# Reading the interface between a minibinder and RecX

The starting design is a 76-residue helical minibinder that lays its second and third helices against the regulatory protein RecX from Geomicrobium sp. JCM 19039. All structures and binding outcomes here are computed, not measured.

Target sequence: MYLQDKGVKDQWIQRALKIYTYDQQLETARTVVNKNDRVDRDSIQMRKKKHTDRLTRQGFTFDVIQEALAQFDWDRSDETVALEKIAEKQLRKLQRKYEGRELEQRFTQQLMQRGFQYQEIQAYLNKQTDMEE

Starting binder: MEESIREAVRRIREILERGDPDAREAIERVLDEYFLDFYFSRDEKAQDLAPVLLAFAMGYYTEEEFREKFEEILRS

Co-folded model of the target and the binder:
């Protein structure tokens, strides 16, 4: 009788739907990442954080989010462009008030708050010194 | 306090306890790995640690000054 078999069939169906649900969630998460990714102002680390926050609010699981971000094609040249745009603006702003060590510390902190890495920020600062000479 | 912050604090303490000449470089790696976790933490101690870690990485503190400041912030 159909009702007597429902428990076994329901478990099989539920397991099958969990598989489809993961794959459907993953494809949807990938679409959300592609649609909402913005390159020209944020570090890659900050872009990942923003996508994680968005996908978490929308109800995706951690495993789905991590896989969607792992499959996304992160272009490291985008990082350099984003850094240069933000760094130029922030350096001009801070130079009005600060110089020397205090300028460099405040600048570095502000860029790390945007998810840029310490070494790439220091490389930017070194380039600024070399170009001025 | 978040688990990532506890791990970062544990690593920093181990670096300082070793007393190796490369402590500053080791803490730079902790900075690159955990800075956003400190900055976005809801824990005020973690938020206060971020600029102190950065100041040490940039050479503005001696190791002794950093250790004192680091542990002062962590004290309850």
């Amino acid at each position: 009788m159909y009702l007597q078999d429902k428990g076994v069939k329901d478990q099989w169906i539920q397991r099958a739907l969990k598989i489809y649900t993961y794959d459907q969630q993953l494809e949807t998460a990938r679409t959300v990442v592609n649609k909402n990714d913005r390159v020209d102002r944020d570090s890659i680390q900050m872009r990942k954080k923003k996508h994680t926050d968005r996908l978490t609010r929308q109800g995706f699981t951690f495993d789905v989010i991590q896989e969607a971000l792992a499959q996304f094609d992160w272009d490291r040249s985008d990082e350099t462009v984003a850094l240069e745009k933000i760094a130029e603006k922030q350096l001009r702003k801070l130079q009005r008030k600060y110089e020397g060590r205090e300028l460099e510390q405040r600048f570095t902190q502000q860029l790390m708050q945007r998810g840029f890495q310490y070494q790439e920020i220091q490389a930017y600062l070194n380039k600024q010194t070399d170009m001025e000479e | 306090m978040e688990e990532s912050i506890r791990e970062a604090v544990r690593r920093i303490r181990e670096i300082l306890e070793r007393g190796d000449p490369d402590a500053r470089e080791a803490i730079e790696r902790v900075l690159d790995e955990y800075f956003l976790d400190f900055y976005f933490s809801r824990d005020e101690k973690a938020q206060d640690l971020a600029p102190v870690l950065l100041a040490f990485a940039m050479g503005y503190y001696t190791e002794e000054e950093f250790r004192e400041k680091f542990e002062e912030i962590l004290r309850s």

Binder helix 2 runs along the target's Met112 and Gln113, the loop from Gly115 to Gln117, and a separate patch at Gln45, Met46 and Lys49. Helix 3 and the loop after it cover the target helix between Arg101 and Gln109. Both binder helices touch the target's Tyr118. Each trial mutates the running best, initially this design.

## Around the target's Met46, Gln105 and Tyr118

Trial 1 is Leu36His + Tyr60Gln. Leu36, in helix 2, packs against target Gln45, Met46, Gln113 and Gly115, while loop residue Tyr60 lies on target Arg101 and Gln105 and hydrogen-bonds to the Arg101 backbone. Set against the running best, the variant is predicted to bind far worse, and it has no reliable placement on the target. Both mutations trade packing surface for polarity, but either could be responsible.

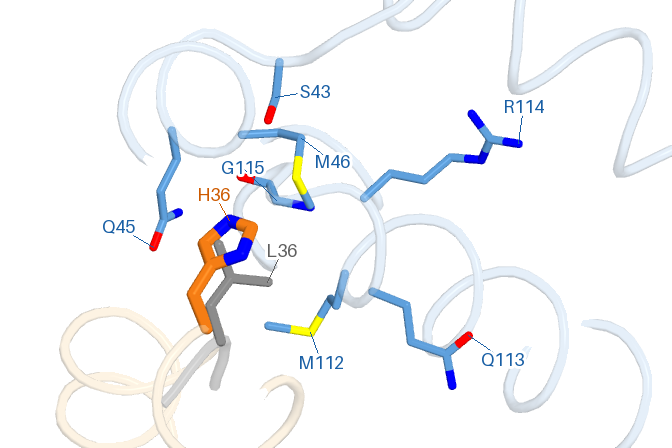
Leu36His overlaid on the earlier pose near target Gln45, Met46 and Gln113, with the old side chain gray, the new one orange and target residues blue. Here and below, any dashes link polar atoms that lie close in one sampled model; the text counts only contacts that most of the models share.

Trial 2 is Met58Gln, in helix 3, where the methionine sits against target Glu104, Gln105, Thr108 and Tyr118. Relative to the running best, it probably binds much worse. The complex becomes uncertain. Glutamine is similar in length, so the likely problem is a polar amide where nonpolar packing is needed.

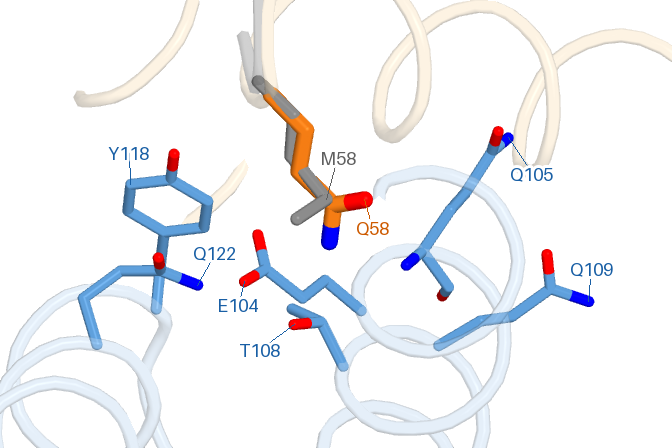
Met58Gln overlaid on the earlier pose, among target Glu104, Gln105, Thr108 and Tyr118.

Trial 3 is Glu28Ala, at a helix 2 position that packs on target Tyr118. The predicted consequence is stronger binding, and this becomes the running best. Alanine keeps the Tyr118 contact, while target Gln105 gains packing from binder Leu54 and a hydrogen bond from the backbone of binder Pro51. Removing a charge beside the aromatic ring may let the binder settle more closely.

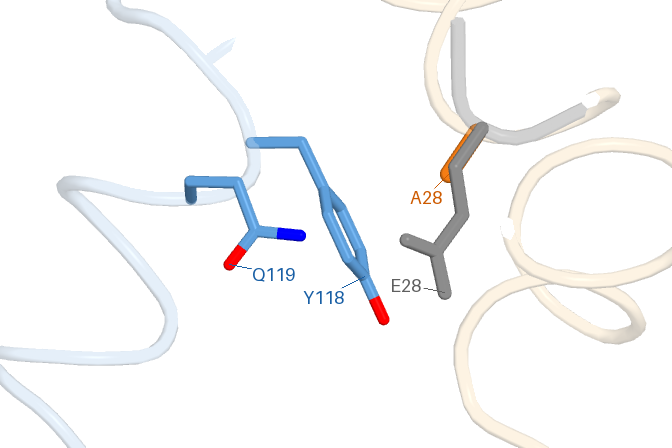
Glu28Ala beside target Tyr118 and Gln119.

Trial 4 is Ala57Phe. This helix 3 alanine touches target Tyr118 and hydrogen-bonds to it through its own backbone. Modelled binding deteriorates sharply, leaving no dependable pose. With the backbone already so close to the tyrosine, there is probably no room for a phenyl ring.

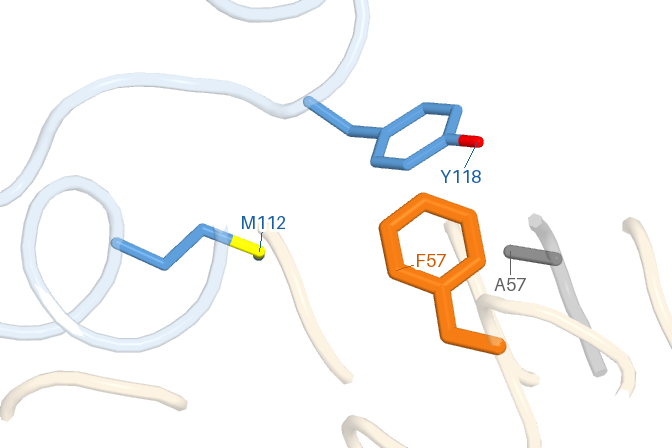
Ala57Phe with target Met112 and Tyr118.

## Along the target's Met112 and the adjoining loop

Trial 5 is Phe35Met, where the helix 2 phenylalanine rests on target Met112 and Gln113. With this mutation, the expected result is a large improvement in binding, and it is carried forward. Methionine keeps both partners, and the backbone of binder Asp32 gains a hydrogen bond to target Gln45. A flexible hydrophobic chain plausibly fits this surface better than a rigid ring.

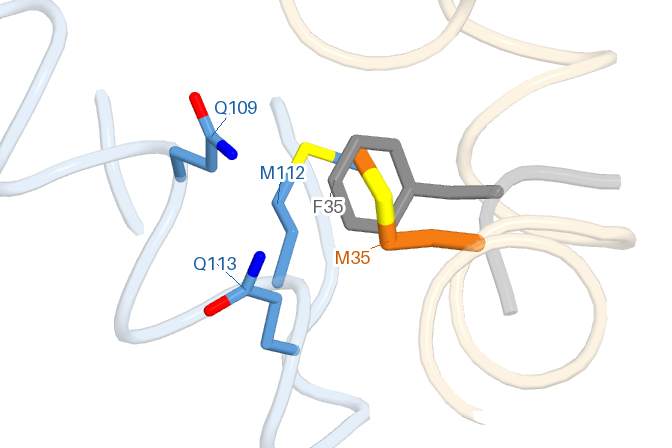
Phe35Met against target Gln109, Met112 and Gln113.

Trial 6 is Met35Leu + Met58Tyr, replacing one methionine on target Met112 and Gln113 and another on target Glu104, Gln105, Thr108 and Tyr118. Predicted binding is far down versus the running best. No convincing complex emerges. Branched leucine or bulky tyrosine may fit poorly where an unbranched chain does well, though the pair cannot be separated.

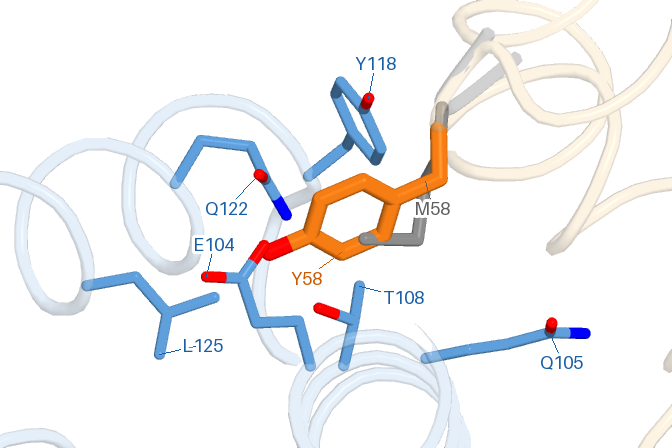
Met58Tyr overlaid on the earlier pose, near target Glu104, Gln105, Thr108 and Tyr118.

Trial 7 is Leu54Glu. The helix 3 leucine packs among target Gln105, Thr108, Gln109 and Tyr118. Compared with the running best, the variant's computed binding is far inferior, and its position on the target is unresolved. Those neighbors have polar groups, but they also offer carbon surfaces to pack on, and burying a carboxylate against them is likely costly.

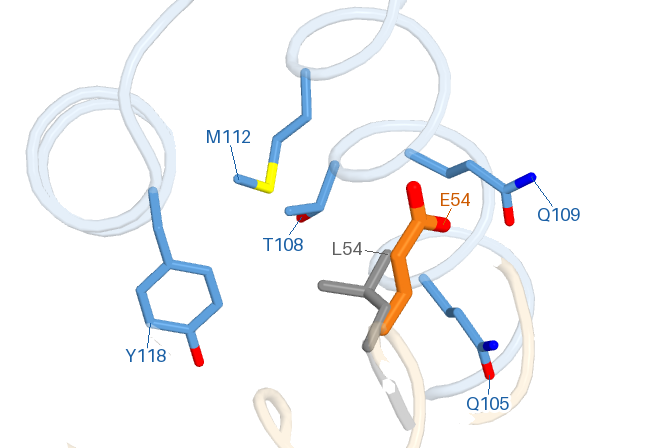
Leu54Glu overlaid on the earlier pose, among target Gln105, Thr108, Gln109 and Tyr118.

Trial 8 is Asp32His + Phe40Met, both in helix 2. Asp32 packs on target Gln117 and hydrogen-bonds to the target's Tyr118 backbone, besides its own backbone bond to Gln45. Phe40 lies on target Met46 and Lys49. The pair probably binds much worse than the running best, with no trustworthy docking. Losing the aspartate's hydrogen bond is one plausible cause, but losing the ring could also contribute.

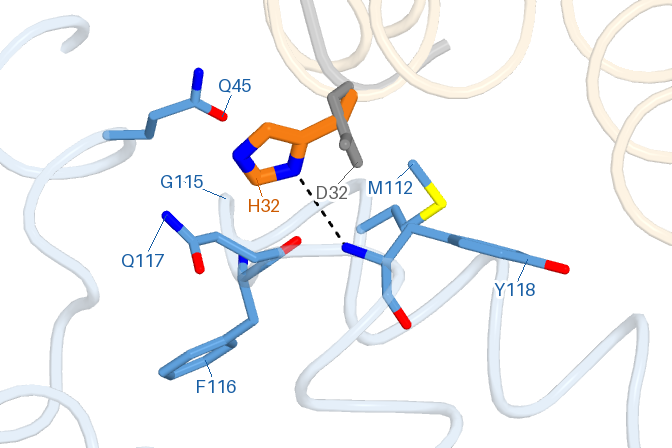
Asp32His near target Gln45, Gln117 and Tyr118.

Trial 9 is Glu33Asp, at a helix 2 position that only grazes target Gln45. The expected consequence is preserved binding, so the running best stays. Aspartate grazes the same residue, and binder Leu31 picks up packing on target Met112. Shortening a peripheral side chain while keeping its charge seems to matter little.

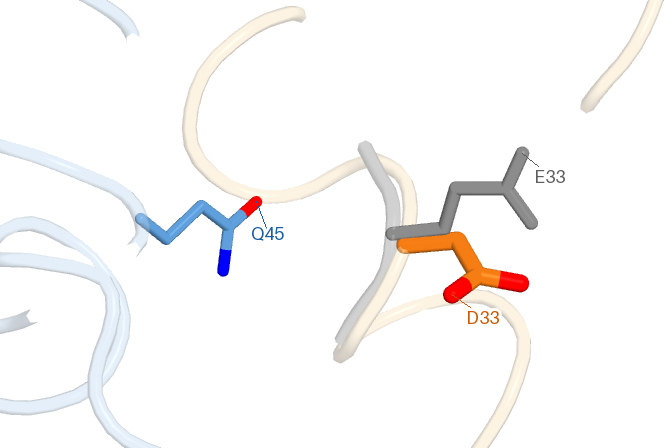
Glu33Asp next to target Gln45.

Trial 10 is Asp32Met alone, again replacing the residue that contacts target Gln45, Gln117 and the Tyr118 backbone. Predicted binding deteriorates greatly, and the binder cannot be placed with confidence. This isolates position 32 and agrees with the histidine variant. A short carboxylate is well suited to accepting a hydrogen bond from a backbone NH, a job that neither larger replacement is likely to do in the same space.

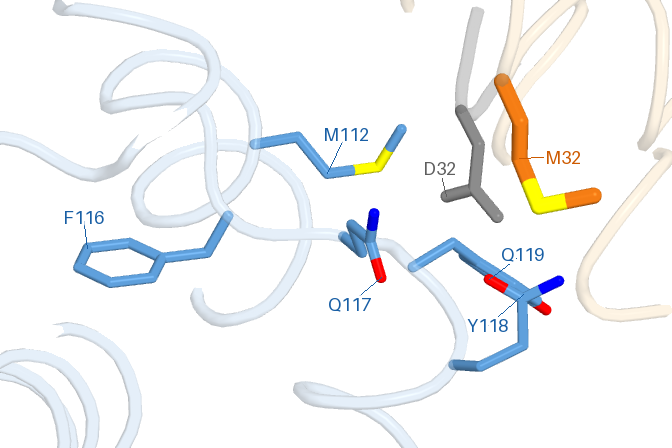
Asp32Met beside target Phe116, Gln117 and Tyr118.

## The end of helix 2 and the face of helix 3

Trial 11 is Leu36Met + Tyr39Ser. Leu36 by now touches target Gln45, Met46, Lys49, Gln113, Arg114 and Gly115, and Tyr39 packs on Gln113. Were the binder to take on both, the predicted result would be better binding, so this becomes the running best.

Met36 keeps the leucine's partners except Gln113, which Ser39 still touches, and binder Met35 now reaches target Gln109. Binder Ala57 loses its packing on target Tyr118, and binder Tyr60 its bond to the Arg101 backbone. A more flexible residue at 36 and less bulk at 39 may help helix 2 settle, but neither can take the credit alone.

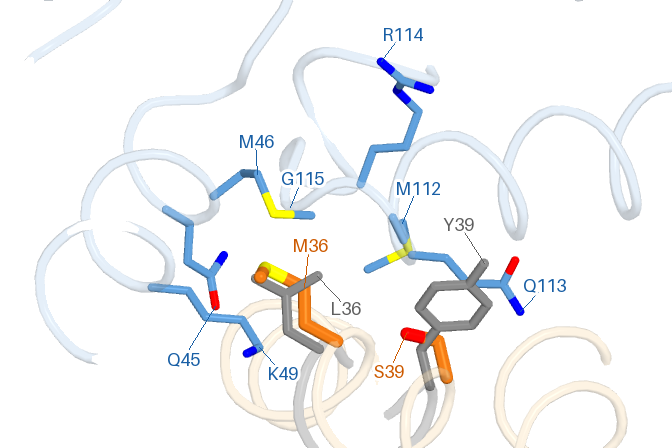
Leu36Met + Tyr39Ser with target Gln45, Met46, Lys49 and the stretch from Met112 to Gly115.

Trial 12 is Leu54Gln + Ala55Asn. Leu54 sits among target Gln105, Thr108, Gln109 and Tyr118, while Ala55 only brushes Gln105. Computed binding is well down versus the running best, by a large margin.

Gln54 hydrogen-bonds to the target backbone at Gln105 and Gln109 and packs on Thr108 and Gln109, but no longer on Tyr118. Asn55 bonds to Gln105. Binder Leu31 and Ala57 gain packing on the target, while the Met35 contact with Gln109 and the Pro51 bond to Gln105 disappear. Taken with Leu54Glu, this suggests that new hydrogen bonds do not repay the loss of a hydrophobic residue at 54, although Asn55 may share the blame.

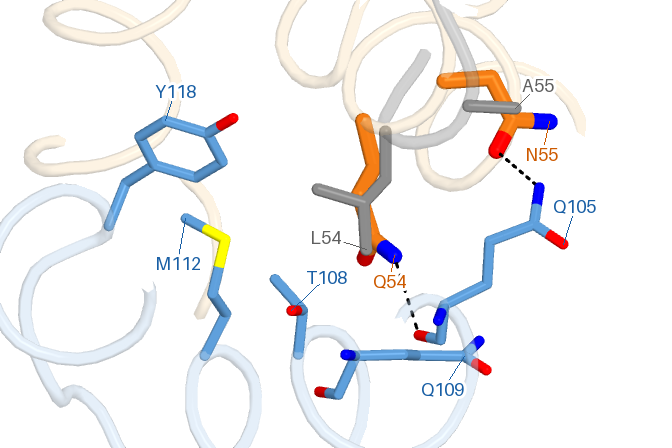
Leu54Gln + Ala55Asn facing target Gln105, Thr108, Gln109 and Tyr118.

Trial 13 tries Glu33Asp on the updated binder, where the glutamate still makes only marginal contact with target Gln45. Its modelled binding is indistinguishable from that of the running best, and it is not kept. The marginal contact persists, and a new hydrogen bond from binder Tyr60 to target Glu104 brings no evident benefit.

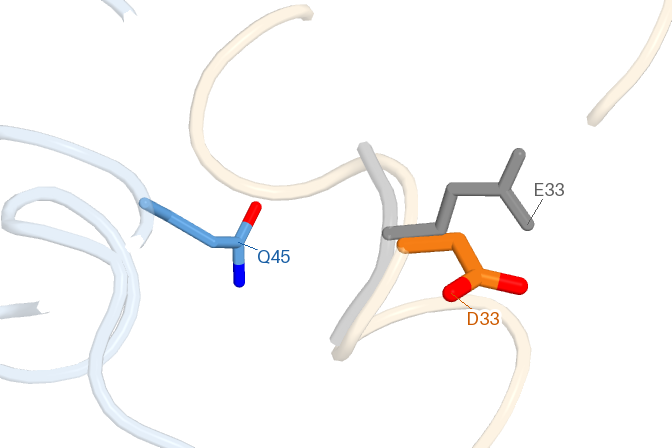
Glu33Asp alongside target Gln45.

Trial 14 is Ala50Pro + Ala55Leu, two helix 3 alanines that lightly touch target Gln109 and Gln105, respectively. Relative to the running best, the pair probably binds far worse, and no clear binding mode is found. Such faint contacts do not explain the drop. Proline might distort the helix next to the existing Pro51, or leucine might crowd the interface.

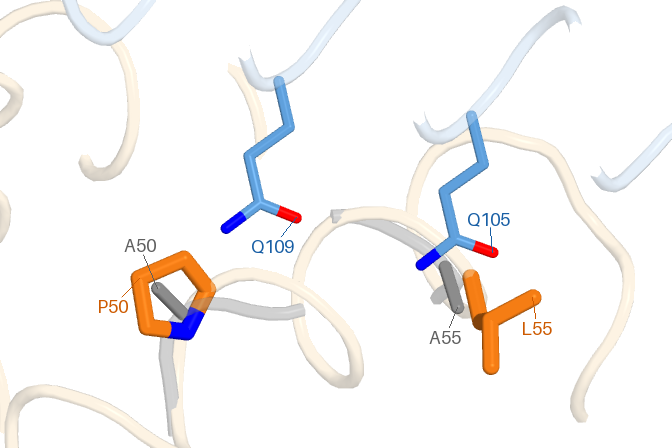
Ala50Pro + Ala55Leu overlaid on the earlier pose, near target Gln105 and Gln109.

Trial 15 is Pro51Ala, at the helix 3 residue whose backbone hydrogen-bonds to target Gln105. The predicted consequence is essentially unchanged binding, and the proline stays. Alanine makes the same bond, as one would expect for a contact that uses the main chain.

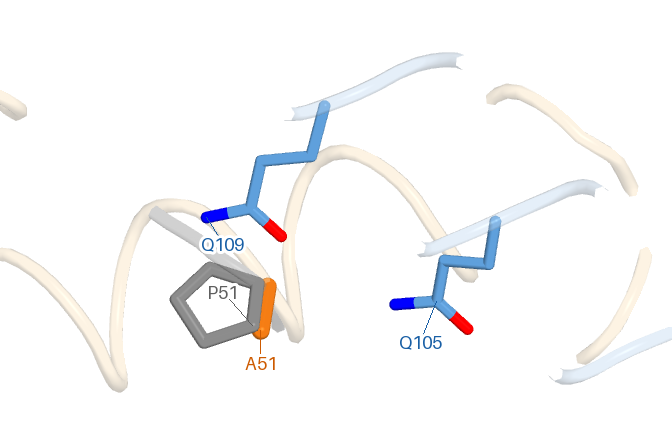
Pro51Ala with target Gln105 and Gln109.

## Contacts with the target's Lys49, Thr108 and Gln113

Trial 16 is Phe40Gln + Met58Lys. Phe40 rests on target Lys49, and Met58 on target Glu104, Gln105, Thr108 and Tyr118. Expected binding deteriorates severely, with no well-defined complex. Lysine might seem a natural partner for Glu104, but this site more likely rewards nonpolar packing, as Met58Gln suggests. The share due to Phe40Gln is unknown.

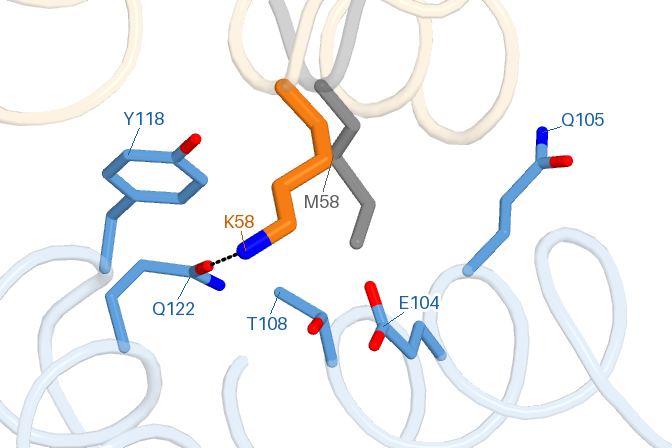
Met58Lys among target Glu104, Gln105, Thr108 and Tyr118.

Trial 17 is Leu31Tyr + Ser39Phe, in helix 2. Leu31 is just within reach of target Met112, and Ser39 touches target Gln113. Adopting both is predicted to bring a large loss of binding, and the pose becomes doubtful. Added bulk is a possible cause. Earlier designs accommodate tyrosine at 39, which casts some suspicion on Tyr31, but neither mutation is tested alone.

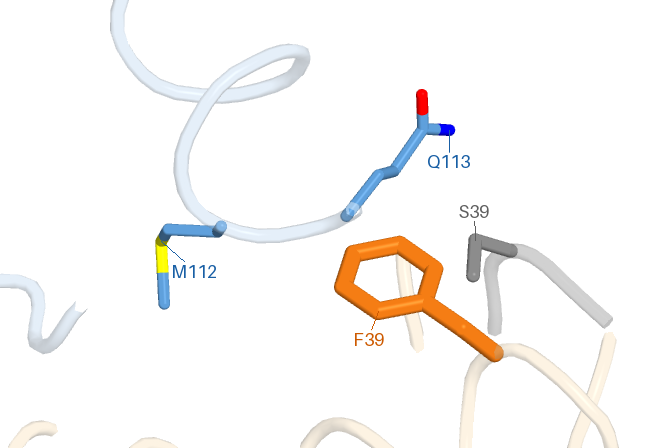
Ser39Phe beside target Met112 and Gln113.

## What the RecX surface asks of a binder

The best design overall comes from trial 11 and carries Glu28Ala + Phe35Met + Leu36Met + Tyr39Ser. It has a confidently modelled interface and is predicted to bind far better than the start.

Final binder: MEESIREAVRRIREILERGDPDAREAIARVLDEYMMDFSFSRDEKAQDLAPVLLAFAMGYYTEEEFREKFEEILRS

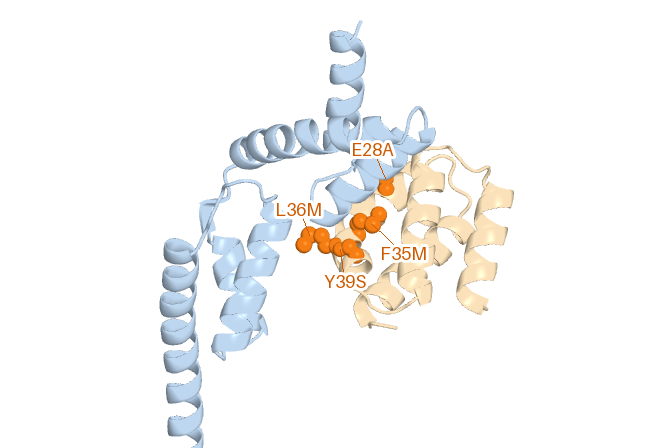
The final complex, with the target pale blue, the binder pale orange and side chains that differ from the start as orange spheres.

On helix 2, the predictions favor a small residue at 28 beside the target's Tyr118, aspartate at 32 to bond with that tyrosine's backbone, and flexible methionine at 35 over Gln109, Met112 and Gln113. Methionine at 36, reaching the target's Met46 patch, and serine at 39 are favored as a pair.

On helix 3, they favor leucine at 54 and methionine at 58, packed against the target's Gln105, Thr108 and Tyr118, with little alanine at 57. Binder Phe40 and Tyr60 cover target Lys49 and Arg101 at the edges, though their individual importance is untested. Positions 33 and 51 tolerate the modest changes tried.

The predictions argue against polar or charged side chains at 54 and 58, a large ring at 57, and giving up Asp32. Although this target surface is rich in glutamine, it appears to favor well-fitted hydrophobic side chains, anchored by hydrogen bonds that involve the backbone.